# Fitting a minibinder to an antitoxin domain

The target is an antitoxin Xre/MbcA/ParS-like toxin-binding domain-containing protein from Bacteroidota. Its binding site poses a problem of mixed chemistry: a loop places hydrophobic side chains between charges of opposite sign, and the neighboring helices present both amides and nonpolar groups. A binder has to cover the greasy surface while leaving polar groups access to water or a partner.

Target sequence: MVSQAVQLKKIKNIPNIRNYADIFFYIRNHTIDWSYLNYLKELTTFSDEVISDWLNISVKTLRAYRKPETTFKDNLKEHIVLILSLYEHGTSVFEHKENFDQWLNTKNVFFDGNEPKNYLDTIMGIKFIDDRLTAIEYGDNV

Starting 66-residue minibinder: DEEALEQIKDAIRKNKGSEEALLAELEDLLENEPFSENIKDILRASINYLKAFGLKGFLKAHPPNQ

In silico complex, binder last:
Amino acid sequence: MVSQAVQLKKIKNIPNIRNYADIFFYIRNHTIDWSYLNYLKELTTFSDEVISDWLNISVKTLRAYRKPETTFKDNLKEHIVLILSLYEHGTSVFEHKENFDQWLNTKNVFFDGNEPKNYLDTIMGIKFIDDRLTAIEYGDNV
Amino acid sequence: DEEALEQIKDAIRKNKGSEEALLAELEDLLENEPFSENIKDILRASINYLKAFGLKGFLKAHPPNQ
């Protein structure tokens, strides 16, 4: 019997965002539950208010999802998995998750003066940020 | 506000070789241009990032449009 208290916090093998068929099959082949959401909360330095904004749910709802029996809608599962995939990519590009979070939180002239984190409330916004991470990654000296 | 953003982008493009020159131009824009508070906030964020991460870190985080 698996309990919420013993769940490993590392979630492995999340596919790259640009491999969308792989994301679809990942979600189908894994139980995307509160442990994924809890892992997201541990990865980021951002508040529950920011995370709830990303996921288009209230802070109260976000906190209530700590119960293991909670059933997520498919679009919420997808949103969580895509943000986790983005964090893997962004942490790699910026070398540390804290640096990625700081970049996400800094107003940027190349994003029309917006903070990049403000794009994560939509699937298209997440893909846009991932495209920019790829451009940063391959714009170096290669 | 679009022209103000372009001025800031141009300052970044012109000063890729010198952290001191870039910081000086961004601070000059903040102090002397009649920008909106929104644009000034963007400038302050850019200046703070440059000070925290240096020129190399700044340019990585602010890639020019291609």
């Amino acid at each position: 019997m698996v309990s919420q208290a013993v769940q490993l916090k590392k979630i492995k093998n999340i596919p790259n965002i640009r491999n969308y068929a792989d994301i679809f099959f990942y979600i189908r082949n894994h139980t995307i539950d509160w442990s994924y959401l809890n892992y997201l909360k541990e990865l980021t330095t951002f508040s529950d208010e920011v995370i709830s904004d990303w996921l288009n749910i209230s802070v109260k709802t976000l906190r209530a999802y700590r119960k293991p029996e909670t059933t997520f809608k498919d679009n919420l599962k997808e949103h969580i998995v895509l943000i986790l995939s983005l964090y893997e990519h962004g942490t790699s590009v910026f070398e540390h998750k804290e640096n990625f979070d700081q970049w996400l939180n800094t107003k940027n002239v190349f994003f029309d003066g917006n903070e990049p984190k403000n794009y994560l409330d939509t699937i298209m916004g997440i893909k846009f940020i991932d495209d920019r991470l790829t451009a940063i990654e391959y714009g170096d000296n290669v | 506000d679009e022209e103000a953003l372009e001025q800031i982008k141009d300052a970044i493009r012109k000063n890729k070789g010198s952290e001191e020159a870039l910081l000086a131009e961004l601070e000059d824009l903040l102090e002397n241009e009649p920008f909106s508070e929104n644009i000034k906030d963007i400038l302050r964020a850019s200046i703070n990032y440059l000070k925290a991460f240096g020129l190399k870190g700044f340019l990585k985080a602010h890639p020019p449009n291609q």

All structures and binding outcomes here are in silico predictions, not measurements.

At the outset, binder helix 1 lies against target V109, F110 and D112. Helix 3 meets target Q102, T106 and K107, while helix 4 reaches target W103, N108 and I136. Each mutant is made from the current lead, the best design so far, and compared with it. Residues belong to the binder unless marked as the target's.

## L5K/R13Y

Relative to the starting design, L5K/R13Y is likely beneficial for binding. K5 keeps leucine's contacts with target V109 and D112, adding a salt bridge to that aspartate and a hydrogen bond to its backbone. Y13 rests against target F110, which arginine only grazed. Lysine's hydrocarbon stem and charged tip plausibly suit this mixed loop, as does an aromatic ring beside phenylalanine, but their contributions cannot be separated. This mutant becomes the current lead.

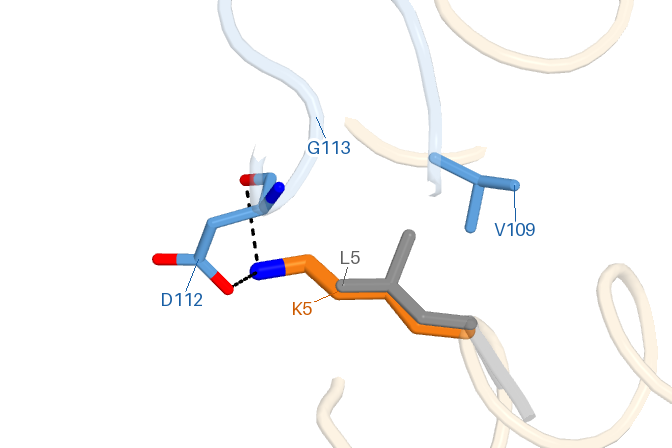
L5K beside target V109, D112 and G113, with the old side chain gray, the new one orange and target residues blue. Only one of the repeated predictions is pictured each time, with dashes for its possible hydrogen bonds; the text follows the consensus of the predictions, so the two can differ.

## K5I/K60R

Applied to this binder, K5I/K60R is predicted to be detrimental. I5 still touches target D112 but loses its polar bonds there and its contact with target V109. R60 gains a salt bridge to target D140. Losses along the target loop, which extend to contacts from I12 and I42, may outweigh that gain. Neither substitution is kept.

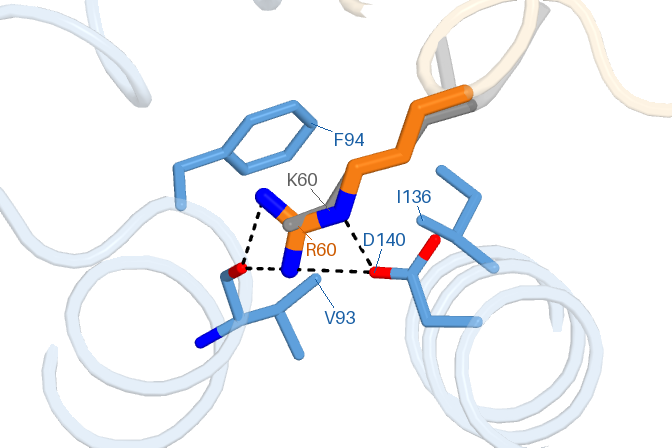
K60R with target V93, F94, I136 and D140.

## A45T/K60L

With A45T/K60L, computed binding comes out much weaker than for the current lead. Position 45 shifts its contact from target K107 to target T106. L60 retains target I136 but loses target V93, having no side-chain donor for the hydrogen bond to its backbone. Either change could be responsible, and the lead stands.

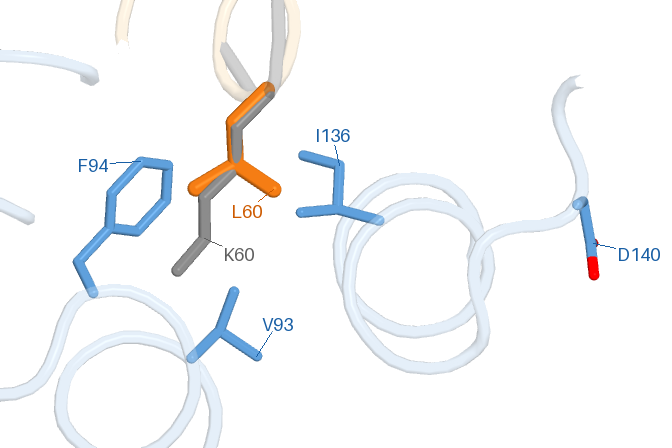
K60L with target V93, F94, I136 and D140.

## K9R/H62Y

When K9R/H62Y is introduced, the modelled complex is weaker. Both positions keep their packing and add hydrogen bonds, R9 to the backbone of target V109 and Y62 to that of target K107. However, Y13 loses target F110, so the new bonds may come at the expense of aromatic packing. The pair is dropped.

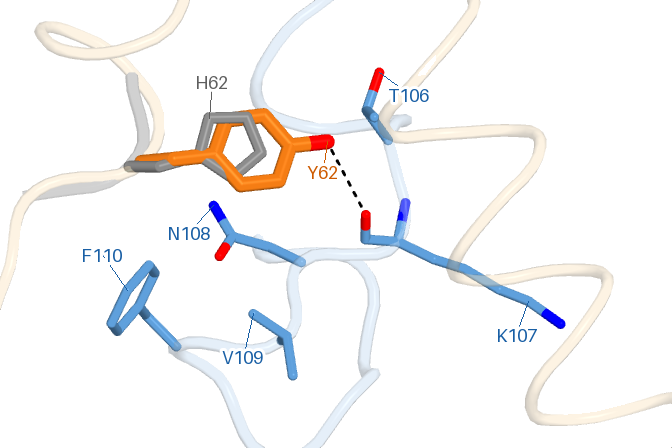
H62Y beside the target loop from T106 to F110.

## A52E/K60R/H62M

The A52E/K60R/H62M mutant is predicted to outperform the current lead. E52 hydrogen-bonds to target Q102, where alanine had no lasting contact. R60 bonds to the backbone of target I136 in place of target V93. M62 gives up target F110 and makes a backbone hydrogen bond to target N108, as A61 loses its own.

Nearby, Y49 gains target W103 and A61 gains target F94. A better fit against these aromatics may contribute, although no single substitution can take the credit. All three are carried forward.

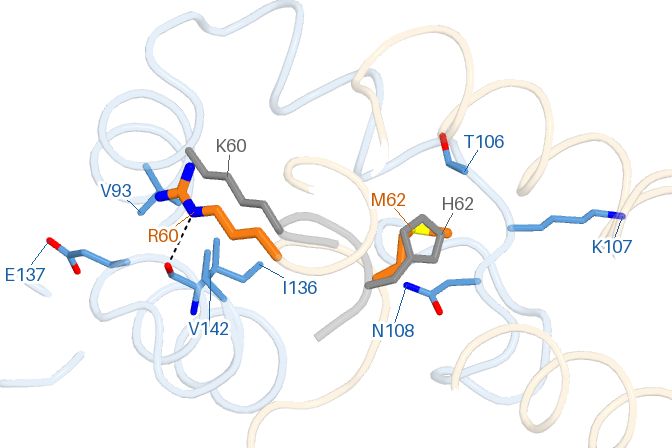
K60R and H62M among target residues including V93, N108 and I136.

## P63M/N65P

P63M/N65P is likely to improve binding over the current lead. M63 keeps the contact proline now makes with target F110 but loses a backbone hydrogen bond to target R132. P65 stays against target A135 and leaves target D140. These losses do not explain the gain, though moving the proline may favor a suitable shape for the binder's tail.

Both substitutions are kept. In this new lead, R60 also forms a salt bridge with target D140.

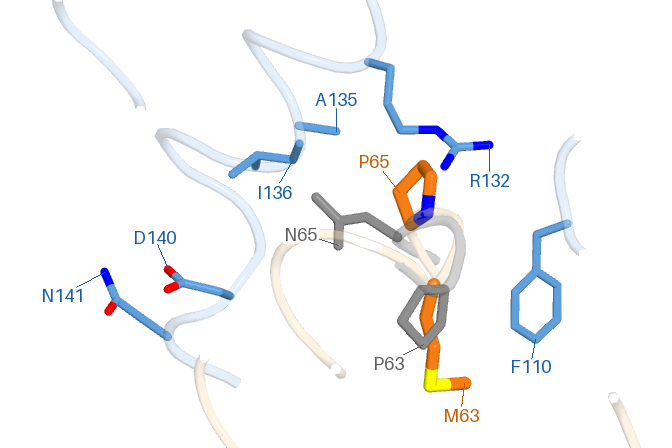
P63M and N65P with target F110, R132, A135, I136, D140 and N141.

## Y13R/I42G

In this binder, Y13R/I42G is predicted to impair binding. R13 loses tyrosine's contact with target F110. Isoleucine at 42 nestled against target K107, V109 and G113, which glycine scarcely reaches. K5 and K9 also lose target V109, suggesting that removing hydrophobic bulk loosens the hold on the whole loop. The lead is unchanged.

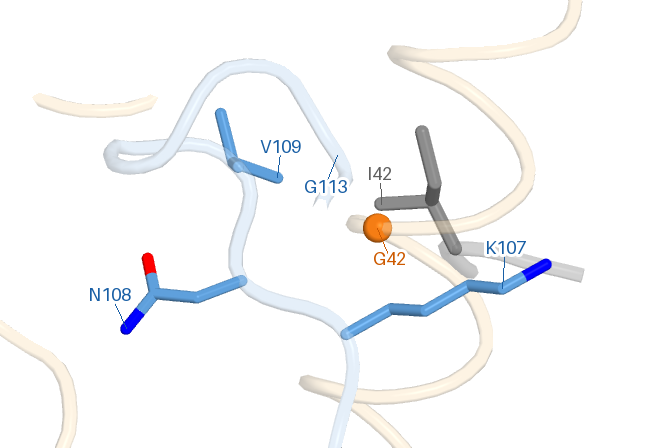
I42G with target K107, N108, V109 and G113.

## I42Y/R60V

With I42Y/R60V, predicted binding comes out far weaker than for the current lead. The mutant cannot be placed reliably on the target, so its contacts are unknown. Tyrosine may be too large for isoleucine's place against the target loop, and valine cannot reproduce arginine's polar bonds to target I136 and D140. Neither is adopted.

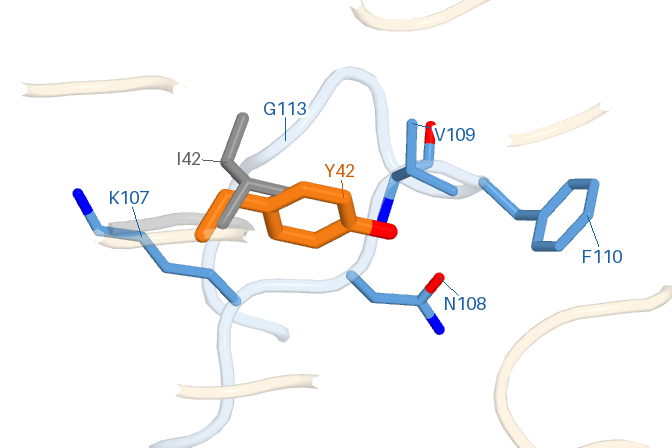
I42Y, laid onto the earlier design's pose, with target K107, N108, V109, F110 and G113.

## F53Y/A61I/M63Q

Introducing F53Y/A61I/M63Q gives a weaker modelled complex. Phenylalanine lay against target N99 and Q102, whereas Y53 only brushes the latter. I61 preserves alanine's contacts, and Q63 trades target F110 for new partners, including hydrogen bonds to target R132 and N141. A45 also loses target K107, so the rearranged tail may fail to compensate for a looser helix 3. The lead stays.

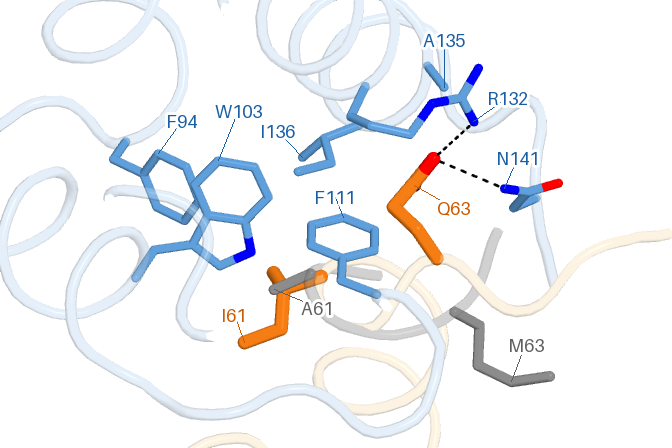
A61I and M63Q among target residues including F94, W103, R132 and N141.

## A45V/Y49N

The A45V/Y49N mutant is expected to underperform the current lead. V45 adds target T106 to its contact with target K107, but N49 loses target W103 and hardly reaches target T106. The hydrogen bond from E52 to target Q102 also disappears. Loss of the broad aromatic ring is a plausible cause, although valine may contribute. Both are discarded.

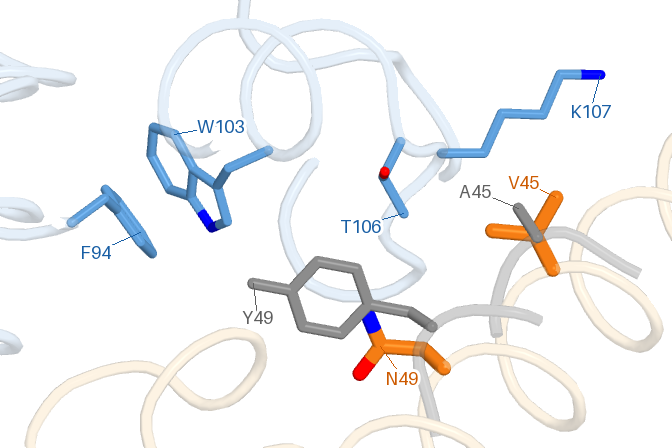
A45V and Y49N with target F94, W103, T106 and K107.

## I8R/R60K

Relative to the current lead, I8R/R60K is likely to be severely detrimental. No dependable bound structure emerges, so any explanation is tentative. R8 brings a long, charged side chain to where isoleucine met nonpolar target V109. Because earlier leads accommodate lysine at 60, I8R is the likelier cause, but it is not tested alone. The lead is retained.

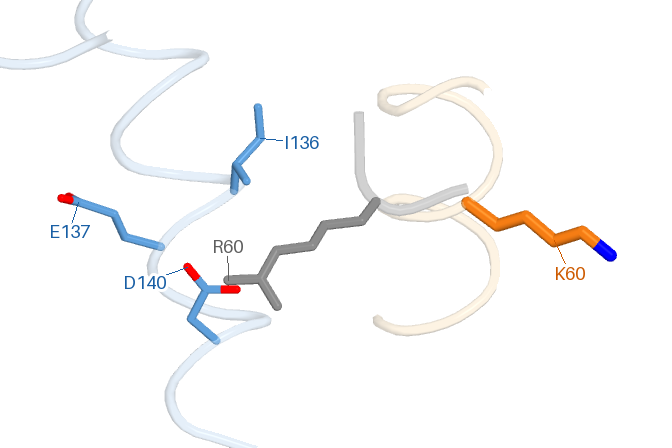
R60K with target I136, E137 and D140.

## D41Y/F53Q/P64E

Applied to the current lead, D41Y/F53Q/P64E is predicted to harm binding. Y41 touches target K107 without aspartate's salt bridge. Q53 replaces ring packing against target N99 and Q102 with a hydrogen bond to the latter. E64 still meets target F110, but puts a charge beside its ring and removes proline's rigidity. Any of these could contribute, and none is kept.

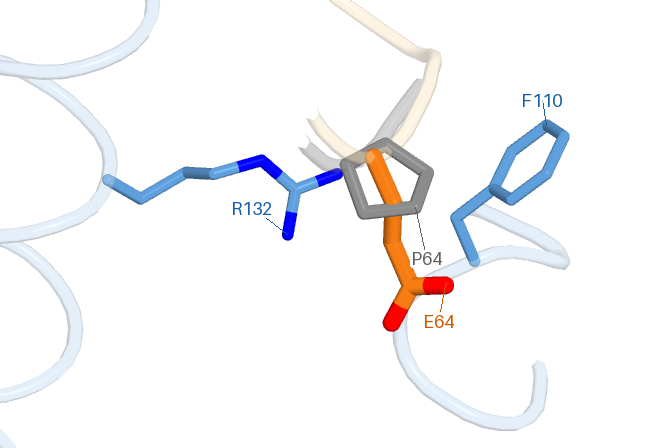
P64E with target F110 and R132.

## D41H/E52R

With D41H/E52R, computed binding comes out about equal to the current lead's. H41 stays against target K107 without a salt bridge, and R52 hydrogen-bonds to target Q102 as glutamate did. An amide can both donate and accept hydrogen bonds, which may explain why either charge fits at 52. The salt bridge at 41 appears dispensable here. The lead does not change.

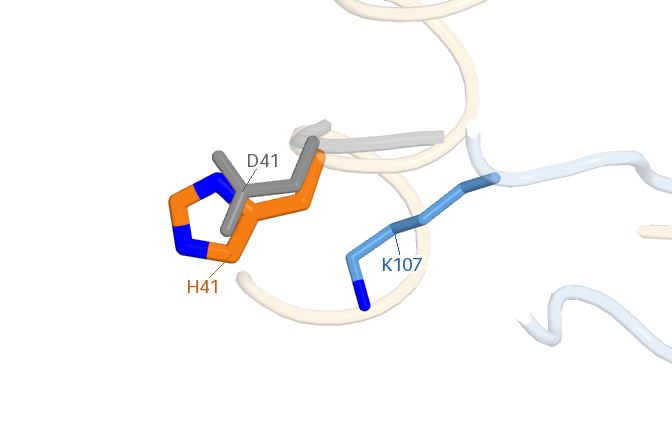
D41H beside target K107.

## I8S/R60N

When I8S/R60N is introduced, the complex is predicted to be about as tight as before. S8 makes only glancing contact with target V109. N60 loses the salt bridge to target D140, but keeps the hydrogen bond to the backbone of target I136 and adds a backbone bond to target N141. Neither bulk at 8 nor charge at 60 seems essential. The lead remains.

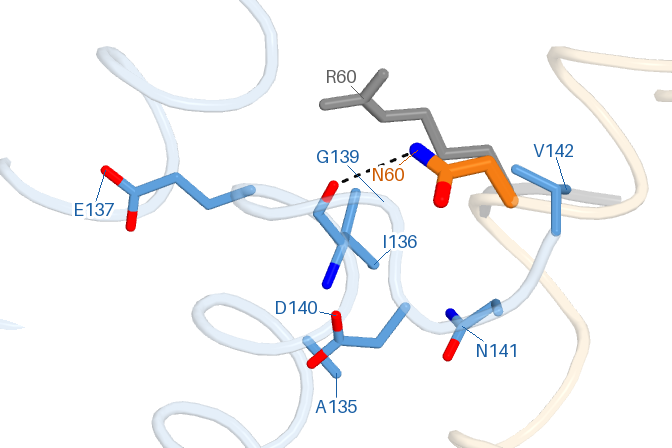
R60N among target residues including I136, D140 and N141.

## E2R/A61L/M63V

The E2R/A61L/M63V mutant's predicted binding parallels the current lead's. R2 removes a negative charge near target D112 but finds no stable partner. L61 keeps target F94 and W103 and adds target I136, while V63 holds target F110 and gains a backbone hydrogen bond to target N141. Both positions seem to tolerate these nonpolar replacements, but the mutant is not adopted.

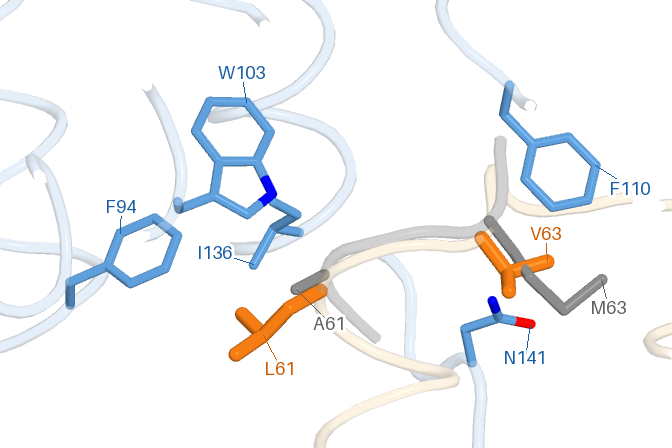
A61L and M63V with target F94, W103, F110, I136 and N141.

## I42Q/A45G/R60Y

I42Q/A45G/R60Y is likely to be highly detrimental relative to the current lead. Q42 loses target V109, and G45 loses target K107. Y60 hydrogen-bonds to the backbone of target I136 and G139 but gives up the salt bridge. Since the N60 mutant tolerates losing that bridge, poorer packing from helix 3 or tyrosine's bulk is a likelier explanation. Glycine may also destabilize the helix. The lead stands.

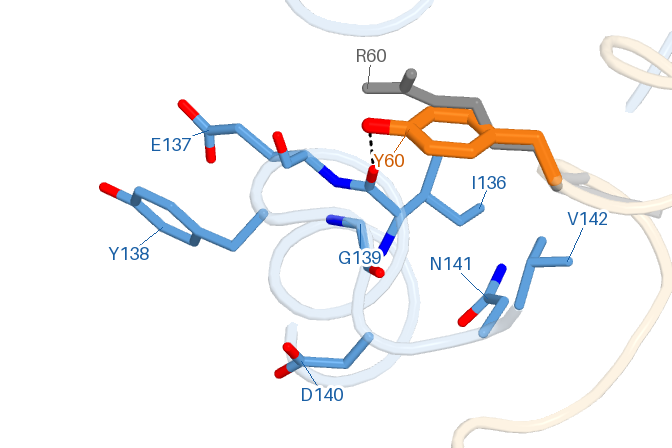
R60Y beside target residues I136 through V142.

## K5E/E52D

In this binder, K5E/E52D is predicted to be neutral. E5 keeps target V109 but exchanges its bonds to target D112 for an approach between like charges. D52 preserves the hydrogen bond to target Q102. This cautions against crediting the earlier L5K/R13Y gain to its salt bridge, since water can screen surface charges. K5 and E52 stay.

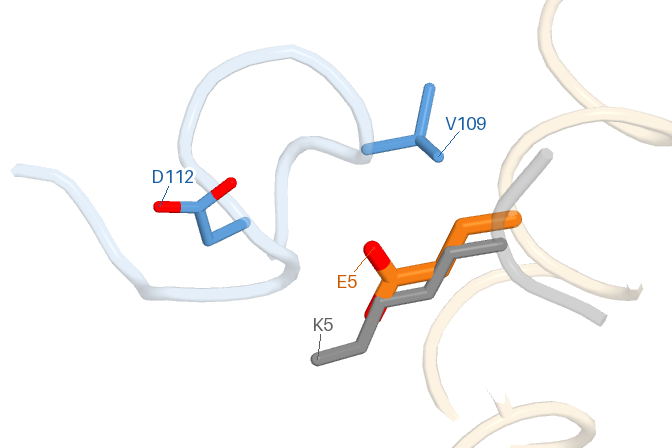
K5E with target V109 and D112.

## Y49Q/E52T/P65Y

With Y49Q/E52T/P65Y, modelled binding comes out far weaker than for the current lead. Q49 keeps target T106 but loses target W103, T52 no longer hydrogen-bonds to target Q102, and Y65 only skims target A135, where proline sat. Weakening several parts of the interface together may account for the large drop. All three are dropped.

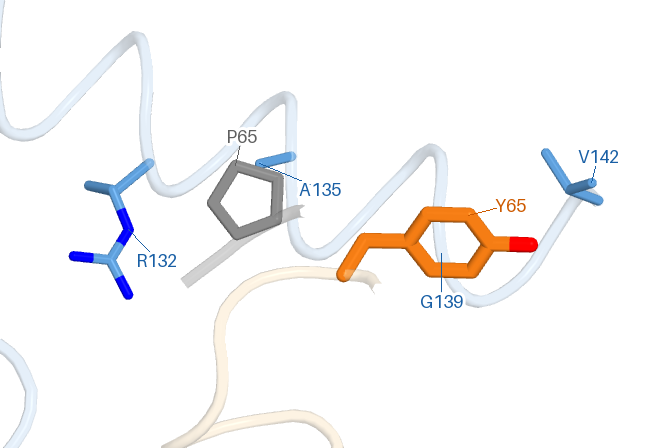
P65Y with target R132, A135, G139 and V142.

## Y49I/R60H

When Y49I/R60H is introduced, the predicted complex is much weaker. I49 touches target T106 but not target W103, suggesting that hydrophobicity alone cannot replace tyrosine's reach. H60 retains its contacts with target I136 and loses target D140. F53 and A61 also lose target N99 and F94, respectively. Either substitution may contribute, and neither is kept.

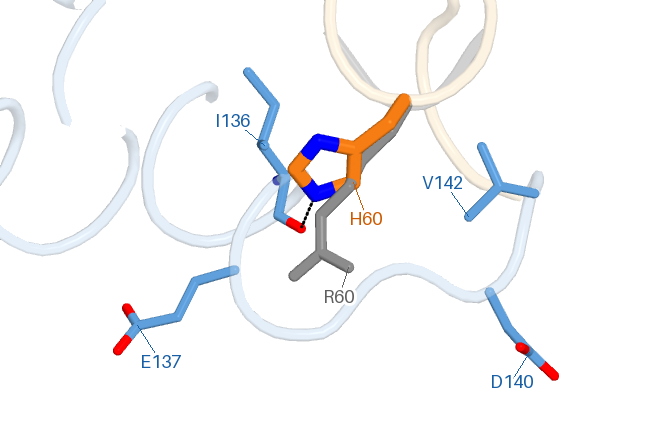
R60H with target I136, E137, D140 and V142.

## L5K/R13Y/A52E/K60R/H62M/P63M/N65P

The best design overall carries these seven substitutions. It is predicted to bind far better than the starting design, and its interface is modelled with confidence.

Final sequence: DEEAKEQIKDAIYKNKGSEEALLAELEDLLENEPFSENIKDILRASINYLKEFGLKGFLRAMMPPQ

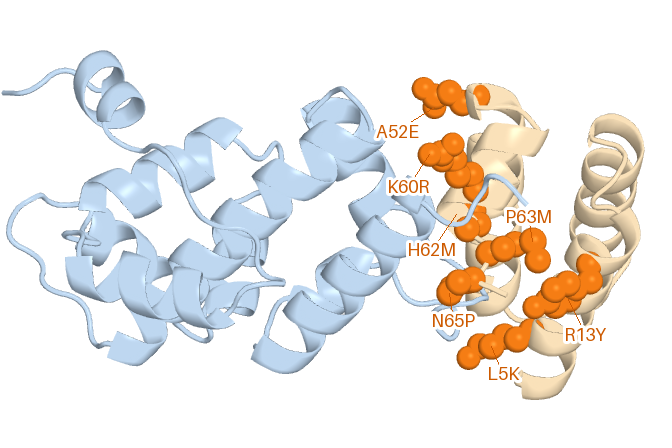
The final complex, with the target pale blue, the binder pale orange and side chains that differ from the start as orange spheres.

## What this target wants from a binder

Because the substitutions come in groups, preferences at single positions are inferences. The predictions favor nonpolar cover for the target loop: isoleucine at 42 against target K107, V109 and G113, alanine at 45 beside it, and I12, Y13, M63 and P64 around target F110. They also favor tyrosine at 49, reaching target W103, and phenylalanine at 53, against target N99 and Q102.

The favored polar contacts are a hydrogen bond from 52 to target Q102, with either charge, and one from arginine or asparagine at 60 to the backbone of target I136. Alanine or leucine at 61 and methionine at 62 combine packing with backbone bonds to target W103 and N108, while proline at 65 rests on target A135. The salt bridges from 5, 41 and 60 each appear replaceable.

The predictions disfavor designs that replace I42, A45, Y49 or F53, put arginine at 8, or place aliphatic or aromatic side chains at 60. On this surface, they favor preserving close packing over adding polar bonds at its expense.